Student: The site on CheD, a probable chemoreceptor glutamine deamidase from Stenotrophomonas maltophilia, mixes exposed strand backbone, hydrophobic side chains and charges. How does a nanobody satisfy all three?

Target: MNASLRTDDVMRYQDARFKTIAAKLLPTQYLVVDDTTALTTTLGSCVAACLRDPVLKIGGMNHFLLPEGNAGDGAPARYGSYAMELLINDMLKRGAHRKRIEAKVFGGANVLKGFTSNPVGTRNAEFVRQYLQAEHIPIIAEDLCGIHPRKIWFFADTGRVVVQRLPHAHEAEVAATESAVRARLSKAPVTGGVELFE

Starting nanobody: QLQLVESGGGLVQAGGSMRLSCAASGFGDIYSMGWHRQAPGKQRELVAKIEDGRIYYDDSVKGRFTISRDNTKNTVYLQMNSLKVEDTAVYYCAAEPRSKRSGLEYWGQGTQVTVSS

Predicted structure:
């Protein structure tokens, strides 16, 4: 079964920590907002790109990881590009101006024990950084790699991101969830491309 | 990896005192450090902060709480005197690294302060 990148079914709740609605993004989800909704997610080896048009205060966030692949295999990069294209195109459909979009990127921690020479989190972080560079979207803040999961909240209205290290007791659950998603993505065919709007 | 660790919380009687500490590790230069609190069922609120050398206090704690910072240890303190039951909350350390246009704020995991009558 192909693991679809999705923007429907995002869980929303009243976040007592902030005086606002929070939308929690699971792996493979993305969402664009233009209000005070906090976009929140928990990142082990996965990455989140937080994109914003600072003039219109339209912002979006995704949560993805690359499926397995060998050096020279284009499937992981195609999946990552698709995840980014969906987010960017949704922002453009909502009126964001391509040349004003700026990025903040988070995640890519090496939360799985073992090695080593090319850790999953590092590969995810390298991908998102290289993609945004190639698309000429400036990365104005980042917190990538390391060995501990992060929870983040992104606020499109202010552009701020709150970063909190996840308690150690929850790290195994994050790693297990991400391993399951990665396995599912690696078995699913990569379907169709999404062209960036102009 | 950047980390904030709070300590010093616990149970204290009204009228008493308590000192909170927050150690920052992995930060280079820090623009702002401070304390927020969240009582059950309430929104998080700023209590006190030191931002580029300037000190801010929420009106509800002025004269009772004192924030200080030891720059050699990247540690911020909150001395809380004349504690009231209304001060009961989880207290979170927060810090912003000195970085142009970063817009990042880091939080610790919090320490519980309980003021009994």

Tutor: Initially, binder residues 103 to 107, running from CDR3 into the framework, form backbone hydrogen bonds with target Val161 and Val163. Binder Leu104 rests against target Phe106, and binder Glu96 forms a salt bridge with target Arg160. Numbering is sequential along each chain, not an antibody scheme. All structures and outcomes here are computed rather than measured.

Student: Call the best design so far the parent. Can p.Glu96Lys + p.Leu104Ile out-bind it?

Tutor: No, it is predicted to tie, so the parent stays. Lys96 gives up the salt bridge to target Arg160. Ile104 still lies against target Phe106 and Ala141, trading Val161 for Val163, which suggests that another branched hydrophobic residue fits here.

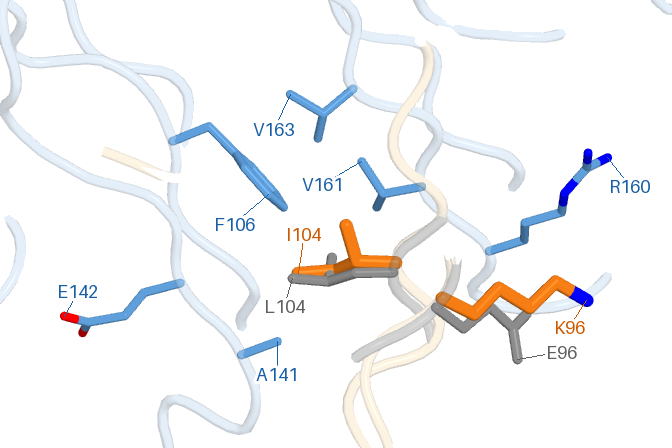
Mutations p.Glu96Lys + p.Leu104Ile, with old side chains gray, new ones orange, and target residues including Phe106 and Arg160 blue. The close-ups each come from a single predicted structure, whose polar contacts are dashed; a bond that most other predictions lack is treated as absent in the text.

Student: Give a verdict on p.Arg54Ile + p.Lys100Arg: tighter, looser or the same?

Tutor: About the same, as modelled, and neither is kept. Binder position 54, in CDR2, has no stable target contact either way, and position 100 loses only a glancing touch on target Ile140.

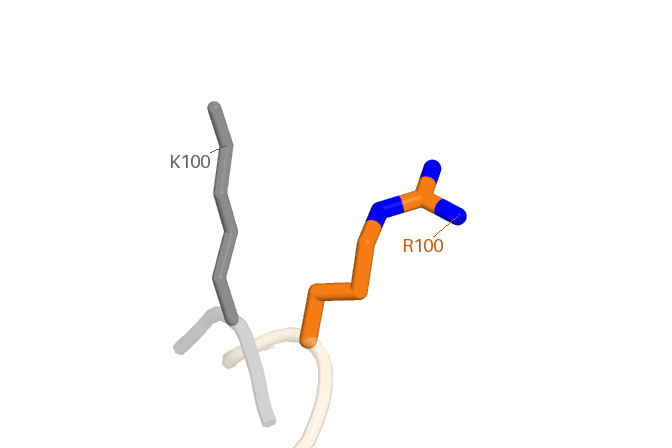
Mutation p.Lys100Arg, with no target residue near enough to draw.

Student: With p.Ser102Trp + p.Tyr106Trp, is binding tightened or loosened?

Tutor: Greatly loosened, by prediction, so both are dropped. In the parent, Ser102 hydrogen-bonds through its backbone to target Lys104, while Tyr106 hydrogen-bonds to target Asp143 and leans on Val163. The variant cannot be placed reliably. Its bulky indoles may crowd the interface, but neither can be singled out.

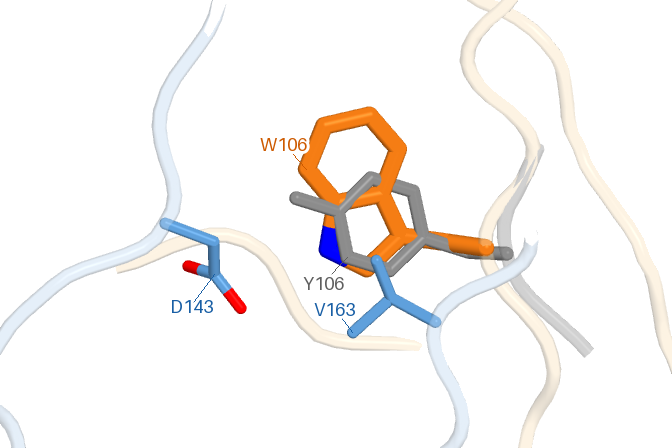
Mutation p.Tyr106Trp beside target Asp143 and Val163.

Student: Is p.Ser102Glu a gain or a loss for binding?

Tutor: A predicted wash, leaving the parent unchanged. Glu102 adds a salt bridge to target Arg52 and packing against Lys104 and Gly159. However, binder Gly103 loses its backbone bond to target Val161, which may cancel the benefit.

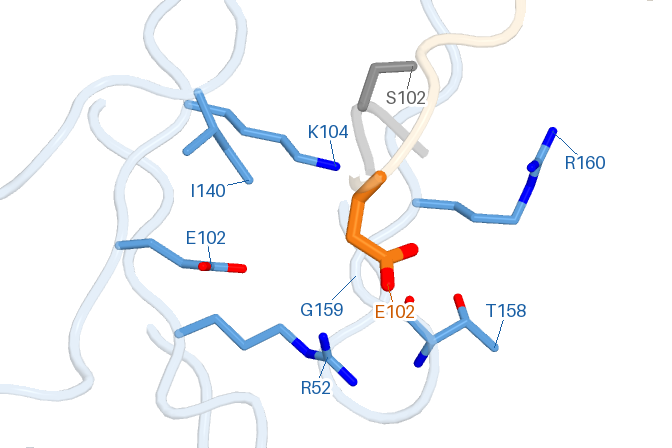
Mutation p.Ser102Glu near target Arg52, Lys104 and Gly159, with the old binder overlaid on the new pose.

Student: Does p.Arg54Gly + p.Glu96Ile + p.Gly103Pro hold onto the target as well as the parent?

Tutor: No, it is expected to hold less well, and is dropped. Position 54 still lacks a stable contact, Ile96 loses the bridge to target Arg160, and binder Ser102 loses its bond to target Lys104. Pro103, which has no amide hydrogen to donate, loses the backbone bond to target Val161. That is a plausible cause, though this trial does not isolate it.

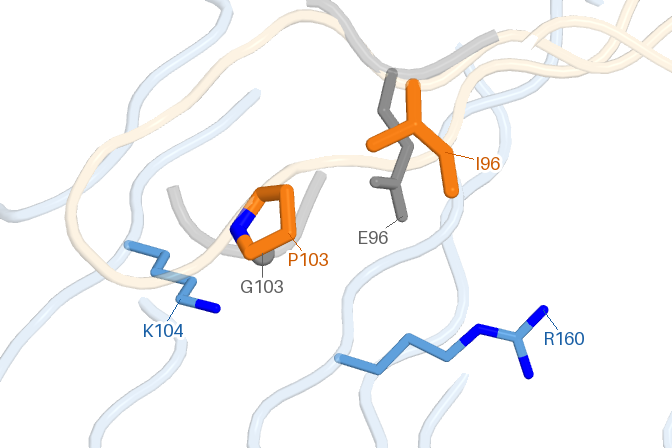
Mutations p.Glu96Ile + p.Gly103Pro near target Lys104 and Arg160.

Student: Does p.Glu96Trp + p.Tyr106Ile reduce affinity?

Tutor: Yes, computed affinity decreases, so the parent stands. Trp96 merely grazes target Arg160. Ile106 still meets target Val163 but has no hydroxyl to offer Asp143. Since an earlier variant ties without the Glu96 bridge, losing the tyrosine may matter more, though the tryptophan could also contribute.

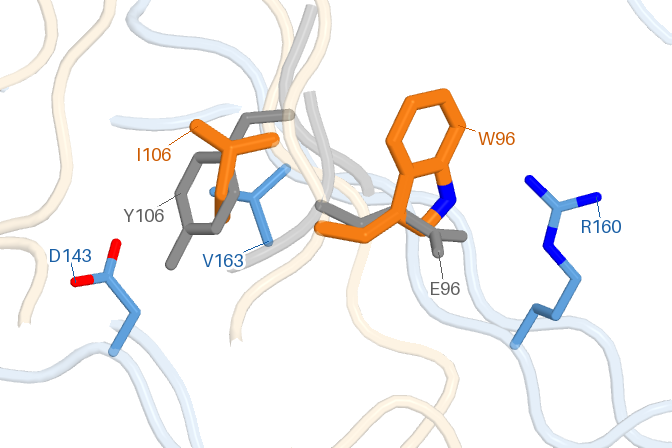
Mutations p.Glu96Trp + p.Tyr106Ile with target Asp143, Arg160 and Val163.

Student: Can p.Gly103Tyr out-bind the parent?

Tutor: Yes, it is predicted to, and it becomes the parent. Tyr103 keeps the backbone bond to target Val161 and lays a side chain against Arg160, probably covering surface that glycine leaves bare. Binder Arg101 also gains a salt bridge to target Glu102.

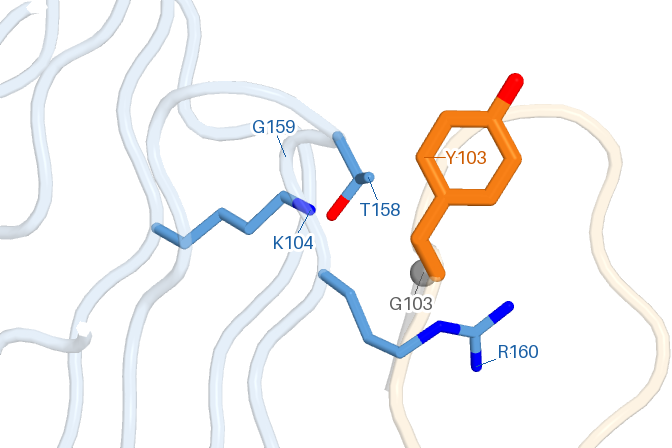
Mutation p.Gly103Tyr beside target Thr158, Gly159 and Arg160.

Student: What is the verdict on p.Tyr103Asp: tighter, looser or the same?

Tutor: About the same in the prediction, so Tyr103 stays. Asp103 preserves the bond to target Val161 and the packing against Arg160, adding a salt bridge to that arginine. Apparently an aromatic ring is not required.

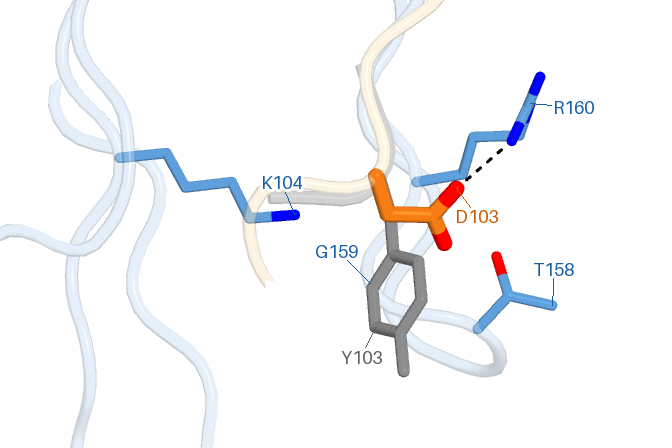
Mutation p.Tyr103Asp near target Lys104 and Arg160.

Student: Does p.Glu105Leu tighten or loosen binding?

Tutor: It loosens modelled binding sharply and is set aside. Leu105 retains the backbone bonds to target Val161 and Val163 and adds contact with Val162. Elsewhere, target Arg17 loses its packing with binder Trp107 and sits near the like charge of binder Arg44. These shifts do not readily explain so large a drop.

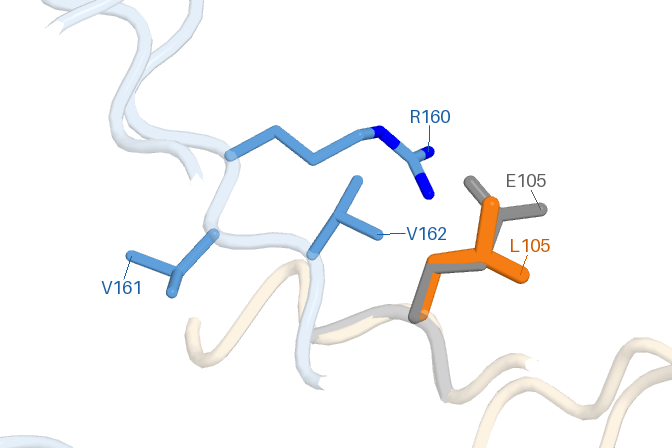
Mutation p.Glu105Leu beside target Arg160, Val161 and Val162.

Student: Is p.Lys100Leu + p.Tyr103Gly a gain or a loss?

Tutor: A slight predicted loss, and neither is kept. Position 100 has no stable contact before or after. Gly103 keeps its backbone bond but gives up packing against target Arg160, consistent with a side chain being useful there. Binder Trp107 also loses contact with target Arg17 and Gln164.

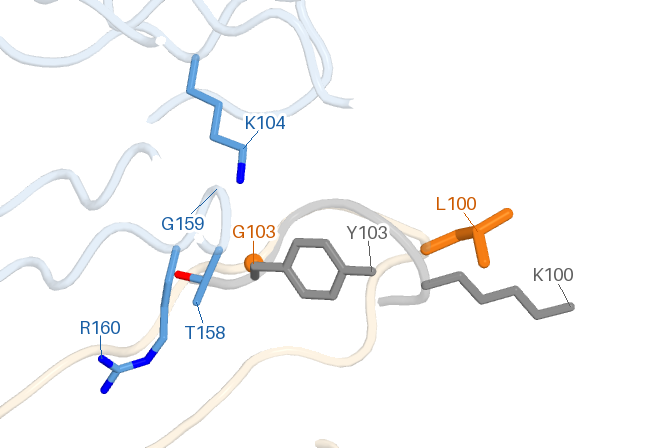
Mutations p.Lys100Leu + p.Tyr103Gly with target Lys104, Gly159 and Arg160.

Student: Does p.Arg101Tyr + p.Tyr103Gln hold on as well as the parent?

Tutor: No, its computed hold is weaker, so the parent remains. Gln103 still lies against target Arg160 and adds a hydrogen bond to the Thr158 backbone. But Tyr101 forfeits the salt bridge to target Glu102, and binder Ser102 loses its bond to target Lys104. Those losses may outweigh the gain.

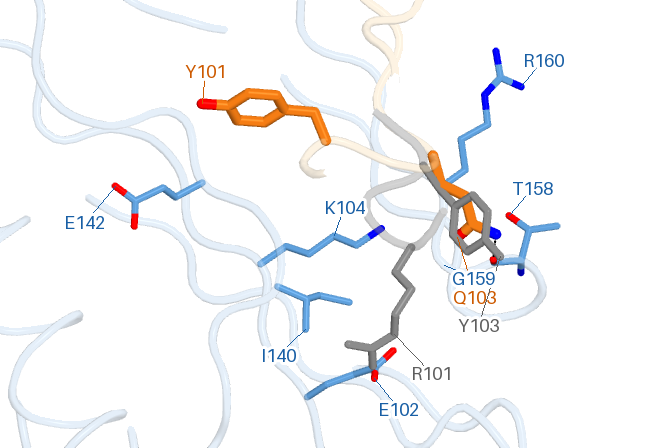
Mutations p.Arg101Tyr + p.Tyr103Gln near target Glu102, Glu142, Thr158 and Arg160.

Student: Does p.Ser102Ala + p.Tyr103Asn reduce affinity?

Tutor: No, predicted affinity increases, and both mutations enter the parent. Ala102 keeps the bond to target Lys104, which needs only its backbone. Asn103 hydrogen-bonds to target Arg160 and the Thr158 backbone while retaining the tyrosine's contacts, and binder Arg101 gains packing against target Ile140. A short amide seems to suit these polar partners, though the credit belongs to the pair.

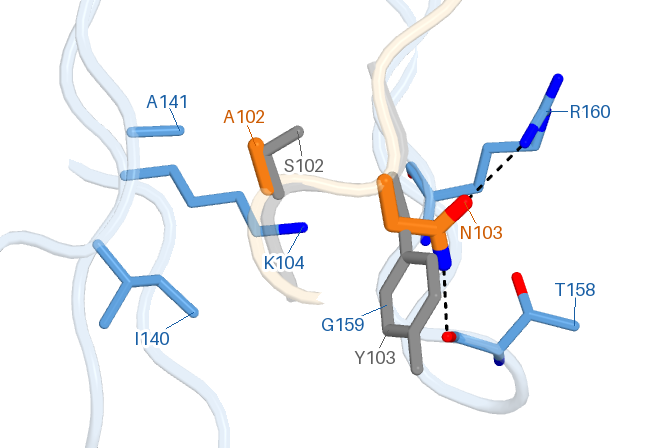
Mutations p.Ser102Ala + p.Tyr103Asn with target Lys104, Thr158 and Arg160.

Student: Can p.Lys100Pro + p.Arg101Asn + p.Glu105Leu out-bind this parent?

Tutor: Yes, by prediction, and all three carry forward. Pro100 makes no stable contact but might stiffen the loop. Asn101 surrenders the bridge to target Glu102 and only brushes Lys104 and Ile140. Leu105 exchanges this parent's salt bridge to target Arg160 for packing against Arg160 and Val162, with its backbone bonds intact. Since the same leucine fares badly alone in an earlier parent, its effect seems to depend on its neighbours.

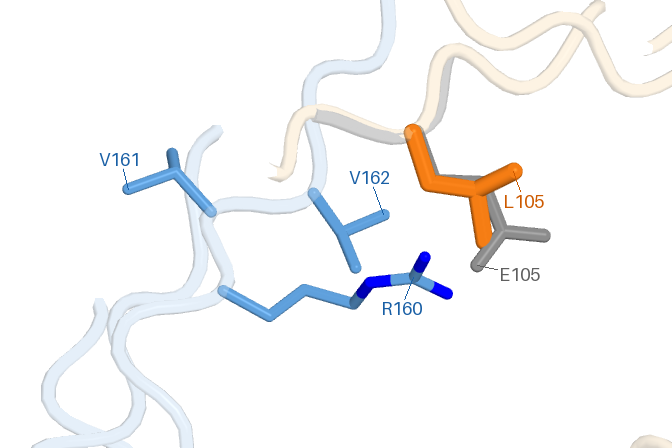
Mutation p.Glu105Leu with target Arg160, Val161 and Val162.

Student: And p.Asn101Arg + p.Ala102Ser + p.Asn103Pro: tighter, looser or the same?

Tutor: Far looser, as computed, so none is kept. No reliable placement emerges, leaving the new contacts unknown. Arg101 and Ser102 both occur in earlier parents, so suspicion falls on Pro103, which could not reproduce the asparagine's hydrogen bonding to target Thr158, Arg160 and Val161.

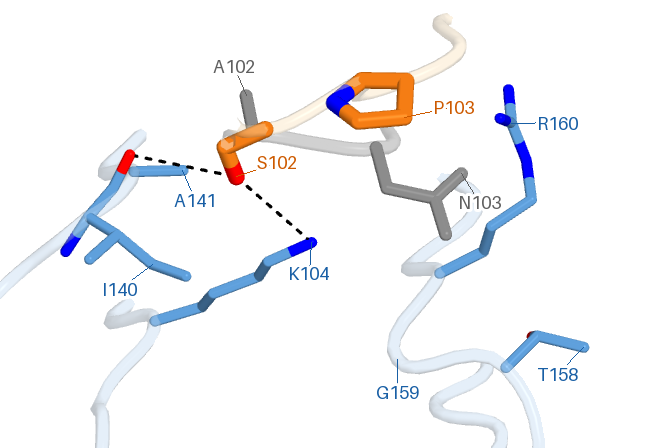
Mutations p.Ala102Ser + p.Asn103Pro near target Lys104, Thr158 and Arg160.

Student: Which design is best overall?

Tutor: The one carrying p.Lys100Pro + p.Arg101Asn + p.Ser102Ala + p.Gly103Asn + p.Glu105Leu. It is predicted to bind far better than the start, with a confidently modelled interface.

Final nanobody: QLQLVESGGGLVQAGGSMRLSCAASGFGDIYSMGWHRQAPGKQRELVAKIEDGRIYYDDSVKGRFTISRDNTKNTVYLQMNSLKVEDTAVYYCAAEPRSPNANLLYWGQGTQVTVSS

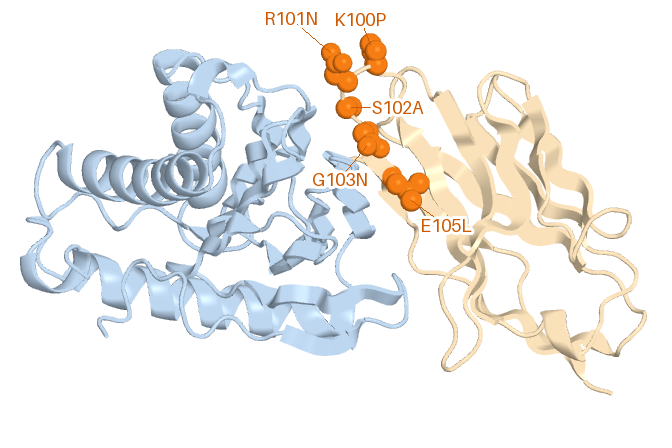
The whole final complex, with the target pale blue, the binder pale orange, and side chains that differ from the start as orange spheres.

Student: What does this target want from a binder?

Tutor: The predictions favor backbone pairing of binder positions 103, 105 and 107 with target Val161 and Val163. At binder 103 they favor a side chain that engages target Arg160: asparagine alongside Ala102 does best, and tyrosine or aspartate also serves. The best designs retain a branched hydrophobic residue at 104 against target Phe106, Tyr106 bonded to target Asp143, and Trp107 against target Phe18 and Val162, although that tryptophan is never varied.

They disfavor variants with proline at 103, tryptophans at both 102 and 106, or Trp96 with Ile106, all judged only in combinations. At binder 105, glutamate suits several parents, while leucine is favored only with the remodelled loop before it.